Scientist: The target is a YchJ-like middle NTF2-like domain-containing protein from Endozoicomonas, possibly just one domain of it.

Target: MPEKTECPCGSGEEYASCCGQYHSGQAAPTAEALMRSRFSAYYLKNTDYLIATTWTRQIDGIDKAGIHKRADTTQWTRLDIVSTEAGTPSDTKGKVEFKAWFLNPATGQEEAHHERSDFIKEQGQWYFIYPDVPAKLPGRNDPCLCGSGKKYKKCCG

Starting nanobody: QVQLQESGGGSVQAGGSLKLSCAASGRTSSILLMGWFRQAPGQDREFVATILLTGTPAYADSVKGRFTISRDNAKNTGYLQMNSLKPEDTAVYYCAAKGPGRYGSPEGQWYWGQGTQVTVSS

Predicted starting complex, target first:
Amino acid sequence: MPEKTECPCGSGEEYASCCGQYHSGQAAPTAEALMRSRFSAYYLKNTDYLIATTWTRQIDGIDKAGIHKRADTTQWTRLDIVSTEAGTPSDTKGKVEFKAWFLNPATGQEEAHHERSDFIKEQGQWYFIYPDVPAKLPGRNDPCLCGSGKKYKKCCG
Amino acid sequence: QVQLQESGGGSVQAGGSLKLSCAASGRTSSILLMGWFRQAPGQDREFVATILLTGTPAYADSVKGRFTISRDNAKNTGYLQMNSLKPEDTAVYYCAAKGPGRYGSPEGQWYWGQGTQVTVSS
């Protein structure tokens, strides 16, 4: 990235002081910040970031090749954040409604990918949740799904 | 405020080549996407090619394999190499550029050049 390039996420800030912080290792403080940083990652072909910010229970089920192809081929034009529900620094869950716009080369028109997506914070880090990807069940010694803090085998397993 | 100036248009025989250039000036730090659209008489403006700041291109089906888009970010200049030109490529070619949308803006801003004529004779 040229040093003074505006952030692709549309915040009005320079990339380095906006999404670039999160791409360099700072935890996104909100679900919205994570969503903006993931859009910028698609724009910049930073697919490692996209995979790393996917909910940990879905990593083995996501279409990683599809993520790479989308980043490699899509002509992203802008991101609109339509609304948020929770997802603040004090929350552990959040929703972000957004429109990710792109130029469709078959029609020559801008089109929006419009979603209302779920986010979860685990161990101080926000993650994106794919709606149609099954979550891996915990291993026997992993924390239980119910949030009890007990190992899965000793709780709901 | 971004200004776009096209150059490199002209007349060529079918099968020939031309290279268009688009020099951007002004607030160029806001340019994330550059591209080319064209308009033939009596027709709507149609997409030709775009390229992201990262170099990722896209092309209309009608020009794939014949046209190559590129950009030099240090010079804030985009290029369209047009090979194997056909009479149906005859049009005014417009450079276009787009930045990210601004907070509170329903649409991102597109900037347009004045256009450069390309004429392909049979």

Both are numbered sequentially, with no antibody scheme. Where is the site?

Colleague: It spans the target's N-terminal loop, helical patches around Y43 and T73, and the stretches from Q75 to R78 and L103 to E110. Every structure and outcome here is computed from a model of the interface, not measured.

Scientist: Binder S29 shares a backbone hydrogen bond with target E6, while L32 rests against target P8 and Y43. Does the S29P, L32K variant lose affinity?

Colleague: Yes, predicted affinity falls sharply, and no reliable pose emerges. Proline lacks a backbone NH and lysine brings charge to a nonpolar patch, so either could be responsible.

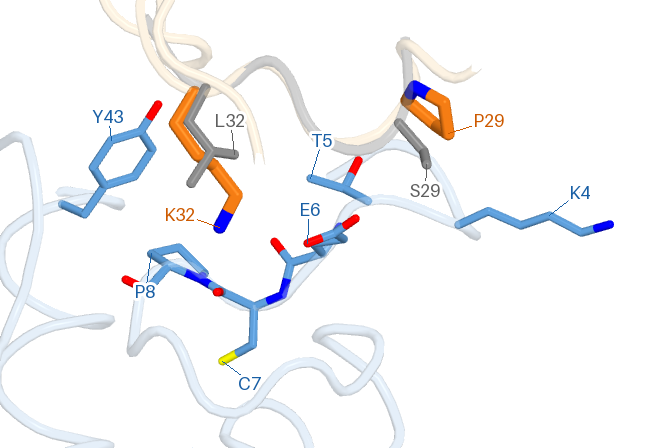
L32K and S29P overlaid on the earlier pose near target E6, P8 and Y43, with old side chains gray, new ones orange and target residues blue. Only one of the repeated predictions is pictured each time, with dashes for its possible hydrogen bonds; only those that persist from model to model count as bonds in the text.

Scientist: Binder L53 lies against target M1, T5 and Y43, Y59 grazes target P105, and Y103 bonds to target G10 through the backbone. Would L53N, Y59F and Y103H loosen the grip?

Colleague: Yes, the modelled grip loosens greatly, leaving the placement uncertain. Polar asparagine may replace leucine's packing poorly, though it isn't tested alone.

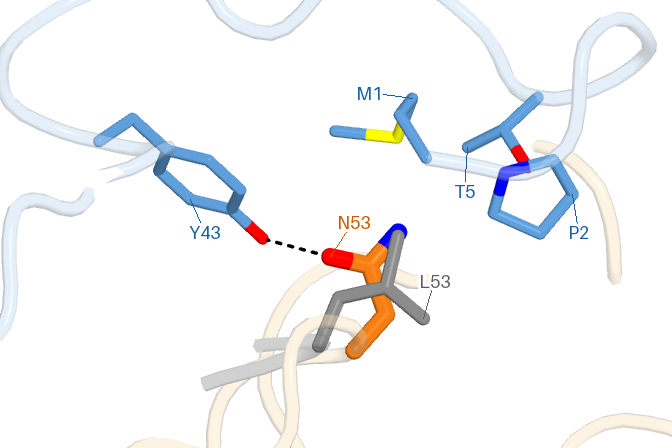
L53N beside target M1, P2, T5 and Y43.

Scientist: Binder R27 forms a salt bridge with target E6, T54 meets target Y43 and L44, and G101 skims target G10 and R78. How would R27Y, T54S and G101K fare?

Colleague: Likely far worse than the current lead, with no trustworthy pose. Losing arginine's charge, losing threonine's methyl or crowding the glycine position could each contribute.

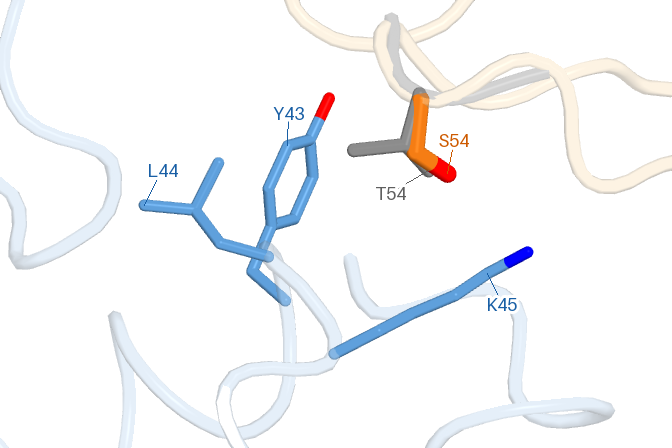
T54S overlaid on the earlier pose, near target Y43, L44 and K45.

Scientist: Binder L52 sits against target Y43 and Q75, and P57 brushes that glutamine. Does L52W with P57Q cost affinity?

Colleague: Yes, a great deal in the prediction, and the complex is poorly defined. Tryptophan may be too bulky for leucine's space.

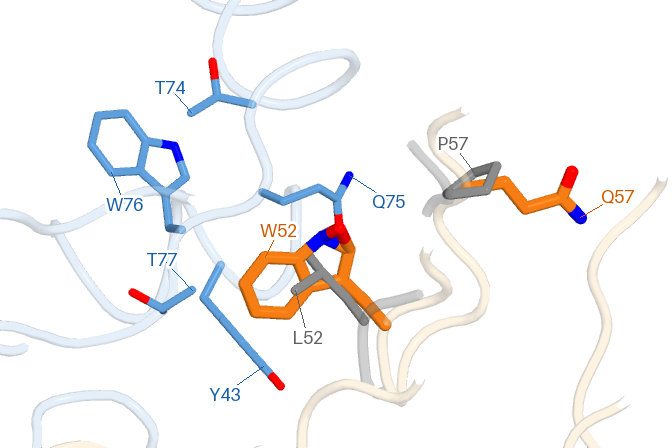
L52W and P57Q near target Y43 and Q75.

Scientist: In CDR3, P100 leans on target P8, and Y103 has its backbone bond to target G10. Would P100G with Y103S weaken the hold?

Colleague: No, the predicted hold tightens, making this the current lead. G100 has no lasting contact, and S103 only skims target G10 and I81. Binder R102 loses its salt bridge to target E6, and binder P106 its bond to target R78. The contacts don't explain the gain, though a more flexible loop may settle more comfortably.

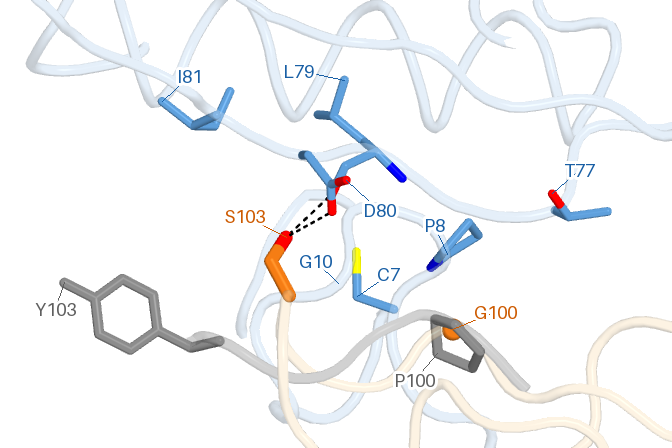
P100G and Y103S near target P8, G10 and I81.

Scientist: Binder S30 now grazes target E6, L32 still meets target P8 and Y43, and K98 lies along target T77, near positively charged R78. How would S30P, L32I and K98Y compare?

Colleague: Likely far worse, with no dependable pose. Proline and branched isoleucine may distort CDR1, or tyrosine may crowd the target strand.

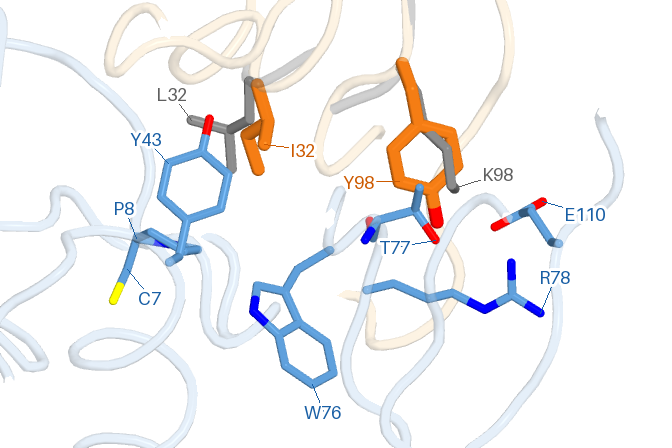
K98Y and L32I overlaid on the earlier pose, near target P8, Y43, T77 and R78.

Scientist: Binder S29 and S30 adjoin target E6, and L33 lightly contacts target Q75 and T77. Does the S29Y, S30H, L33Y variant lose affinity?

Colleague: Yes, computed affinity drops steeply. Y29 keeps the backbone bond, H30 hydrogen-bonds to target E6, and Y33 presses on target T77. However, binder R27 loses its salt bridge and A58 leaves target P105. The larger rings may shift the binder's overall fit.

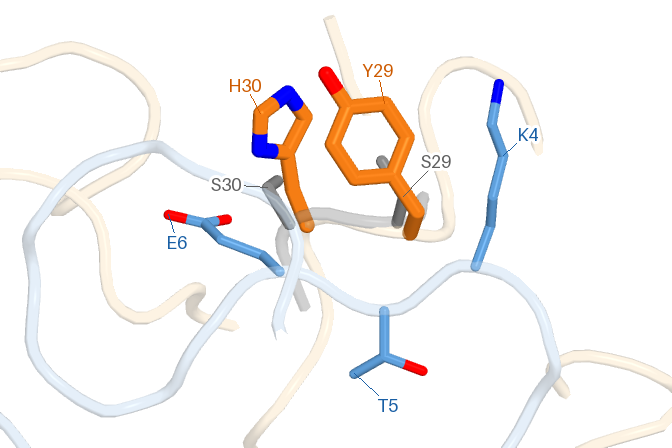
S29Y and S30H near target K4, T5 and E6.

Scientist: Binder L53 covers target M1, P2, T5 and Y43. T56 nestles against target K45 and hydrogen-bonds to it and Q75, which P57 brushes. Would L53V, T56S and P57N loosen the grip?

Colleague: Yes, the predicted grip loosens. The hydrogen bonds survive and N57 still brushes target Q75, but V53 retains packing only with target P2, and S56 loses its snug fit against target K45. The shorter side chains probably cover too little surface.

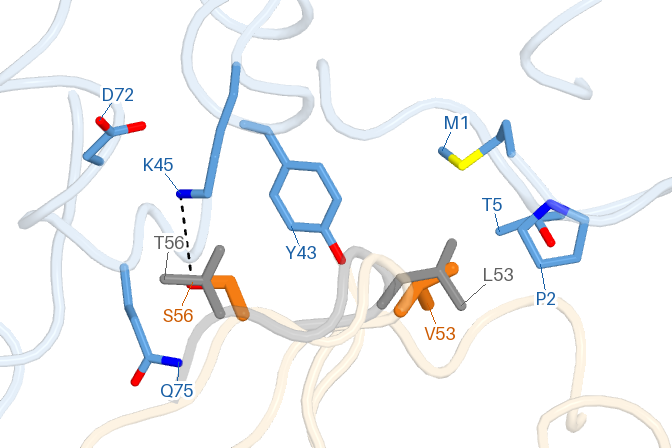
L53V and T56S near target P2, Y43, K45 and Q75.

Scientist: Binder S30 is just within reach of target E6, and G101 of target G10. How would S30D with G101H fare?

Colleague: Likely far worse than the current lead. H101 contacts both target residues, but D30 puts a negative charge beside E6, and repulsion is a plausible cause. Binder R27 loses its salt bridge, and L32 slips off target P8.

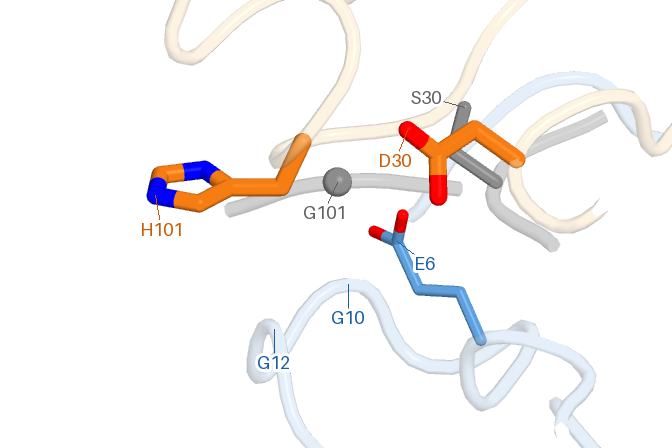
G101H and S30D near target E6, G10 and G12.

Scientist: Binder L33 skims target Q75 and T77, and A58 meets target Q75 and P105. R102 bonds to target G10 through the backbone and lies over G12. Do L33Y, A58T and R102G cost affinity?

Colleague: Yes, the predicted loss is large, without a credible pose. Both L33Y variants do badly, hinting at limited room, though neither isolates it.

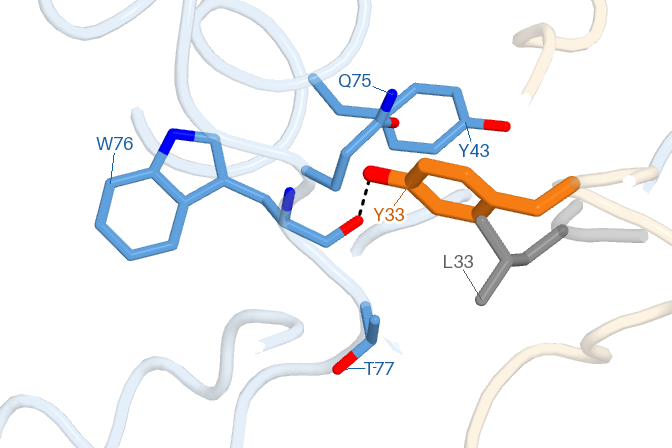
L33Y near target Q75, W76 and T77.

Scientist: Binder S29 has its backbone bond to target E6, and G101 grazes target G10. Would S29D with G101S weaken the hold?

Colleague: Yes, the modelled hold weakens. D29 keeps the bond and S101 adds hydrogen bonds to target E6 and G12, but binder R27's salt bridge and A58's contact with target P105 disappear. An acid near E6 may again be unwelcome.

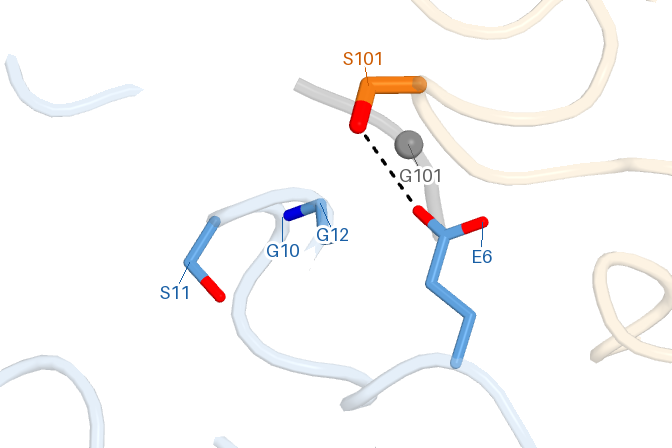
G101S near target E6, G10 and G12.

Scientist: Binder K98 lies along target T77, while G100 and Q109 have no persistent contacts. How would K98R, G100P and Q109F compare?

Colleague: Likely worse. R98 gains a salt bridge to target E110, P100 skims the target's N-terminal loop, and F109 finds no steady partner. The contacts that binder R102 and P106 lost earlier return, yet bring no net benefit. Restoring proline may stiffen CDR3 unhelpfully.

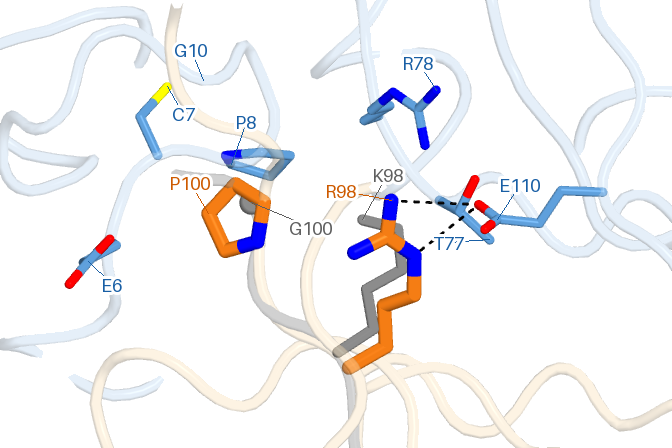
K98R and G100P near target P8, T77, R78 and E110.

Scientist: Binder G101 and R102 sit by target G10, with the arginine also over G12. Does the G101K, R102F variant lose affinity?

Colleague: Yes, predicted affinity is much lower. K101 makes only glancing contacts, F102 shifts toward target R78 and D80, and binder W110 loses its hydrogen bond to target E110. CDR3 appears to be displaced.

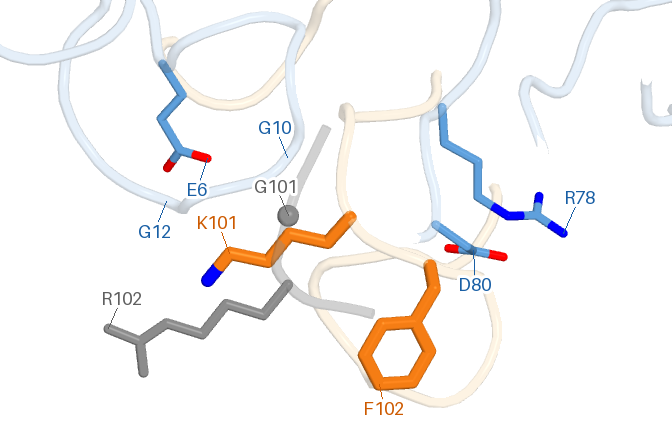
G101K and R102F, with the old binder overlaid on the new pose, near target E6, G10, R78 and D80.

Scientist: Binder T50 hydrogen-bonds to target Q75 and touches target L103, while R102 lies along target G10 and G12. Would T50R with R102H loosen the grip?

Colleague: Yes, severely in the model, which finds no convincing pose. Arginine may not fit at position 50, and every R102 replacement has accompanied a large drop.

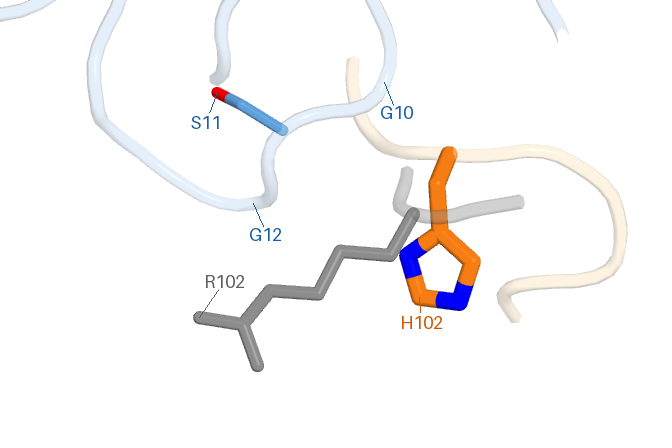
R102H near target G10, S11 and G12.

Scientist: Take binder T50 again, with P57 at the edge of target Q75 and K98 on target T77. How would T50S, P57A and K98R fare?

Colleague: Likely better, so this becomes the current lead. S50 keeps the bond to target Q75, which A57 still brushes. Binder L33 now meets target L103 in place of residue 50, and R98 forms a salt bridge with target E110. That bridge may help, but it also appeared in a weaker variant, so the CDR2 mutations may matter too.

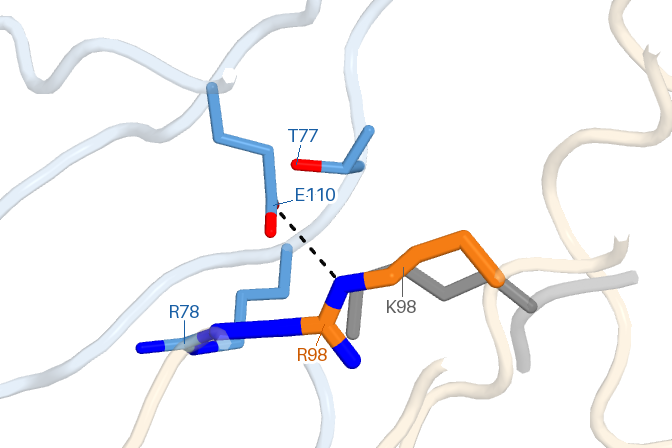
K98R near target T77, R78 and E110.

Scientist: Binder R98 now touches target T77, R78 and E110, G101 skims target G10, and E107 has no steady partner. Do R98K, G101A and E107S cost affinity?

Colleague: No, predicted affinity rises, and this becomes the current lead. K98 keeps the salt bridge, so arginine isn't required. A101 grazes target E6 and G10, and S107 target R78. Binder L53 gains contact with target M1, while L33 leaves target L103. These modest shifts don't clearly explain the gain.

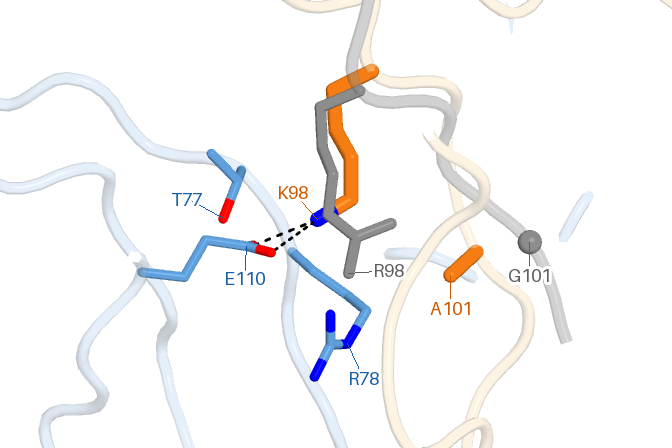
R98K and G101A, shown with target T77, R78 and E110.

Scientist: Binder S29 bonds to target E6 through the backbone, G100 skims it, and L52 rests on target Y43 and Q75. Would S29I, L52V and G100S weaken the hold?

Colleague: Yes, the predicted hold is far weaker, with no settled pose. Valine may underfill the space that tryptophan perhaps overfilled, though neither mutation comes alone.

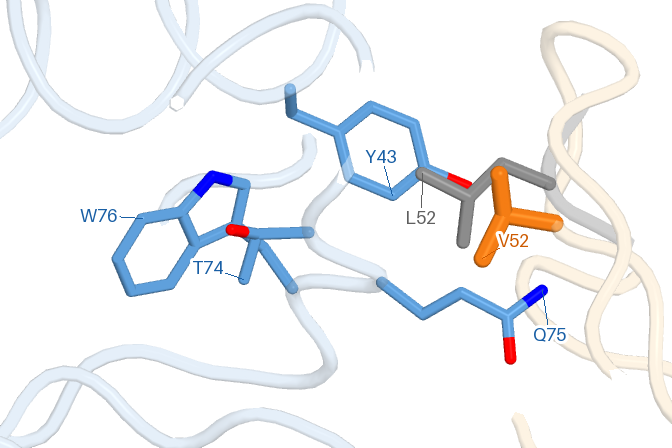
L52V near target Y43 and Q75.

Scientist: Which design comes out best overall?

Colleague: The one carrying T50S, P57A, P100G, G101A, Y103S and E107S, with lysine restored at 98. It is predicted to bind far better than the start, with a confidently modelled interface.

Final design: QVQLQESGGGSVQAGGSLKLSCAASGRTSSILLMGWFRQAPGQDREFVASILLTGTAAYADSVKGRFTISRDNAKNTGYLQMNSLKPEDTAVYYCAAKGGARSGSPSGQWYWGQGTQVTVSS

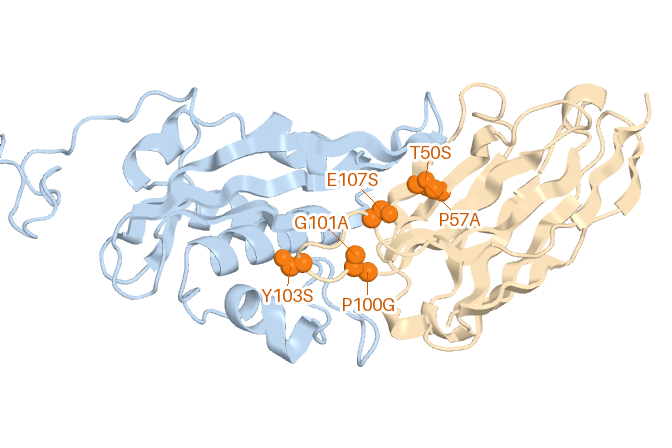
The final complex, with the target pale blue, the binder pale orange and side chains that differ from the start as orange spheres.

Scientist: So what does this target want from a binder?

Colleague: The predictions favor binder leucines at 32, 52 and 53 and threonine at 54 around target Y43. They favor a small hydroxyl side chain at binder 50 for target Q75, and threonine at 56 for target K45 and T73. Binder F47 and A58 cover the patch around target P105. Target E110 suits a positive side chain at binder 98 and a hydrogen bond from binder W110. Along the target's N-terminal loop, they favor keeping binder S29 and R102, with small residues at 100, 101 and 103.

They disfavor acids at binder 29 or 30, bulky additions at 33, 50 or 101, and resizing those leucines. Since the mutations come in groups, each preference is an inference, and extra hydrogen bonds alone are no guarantee of better predicted binding.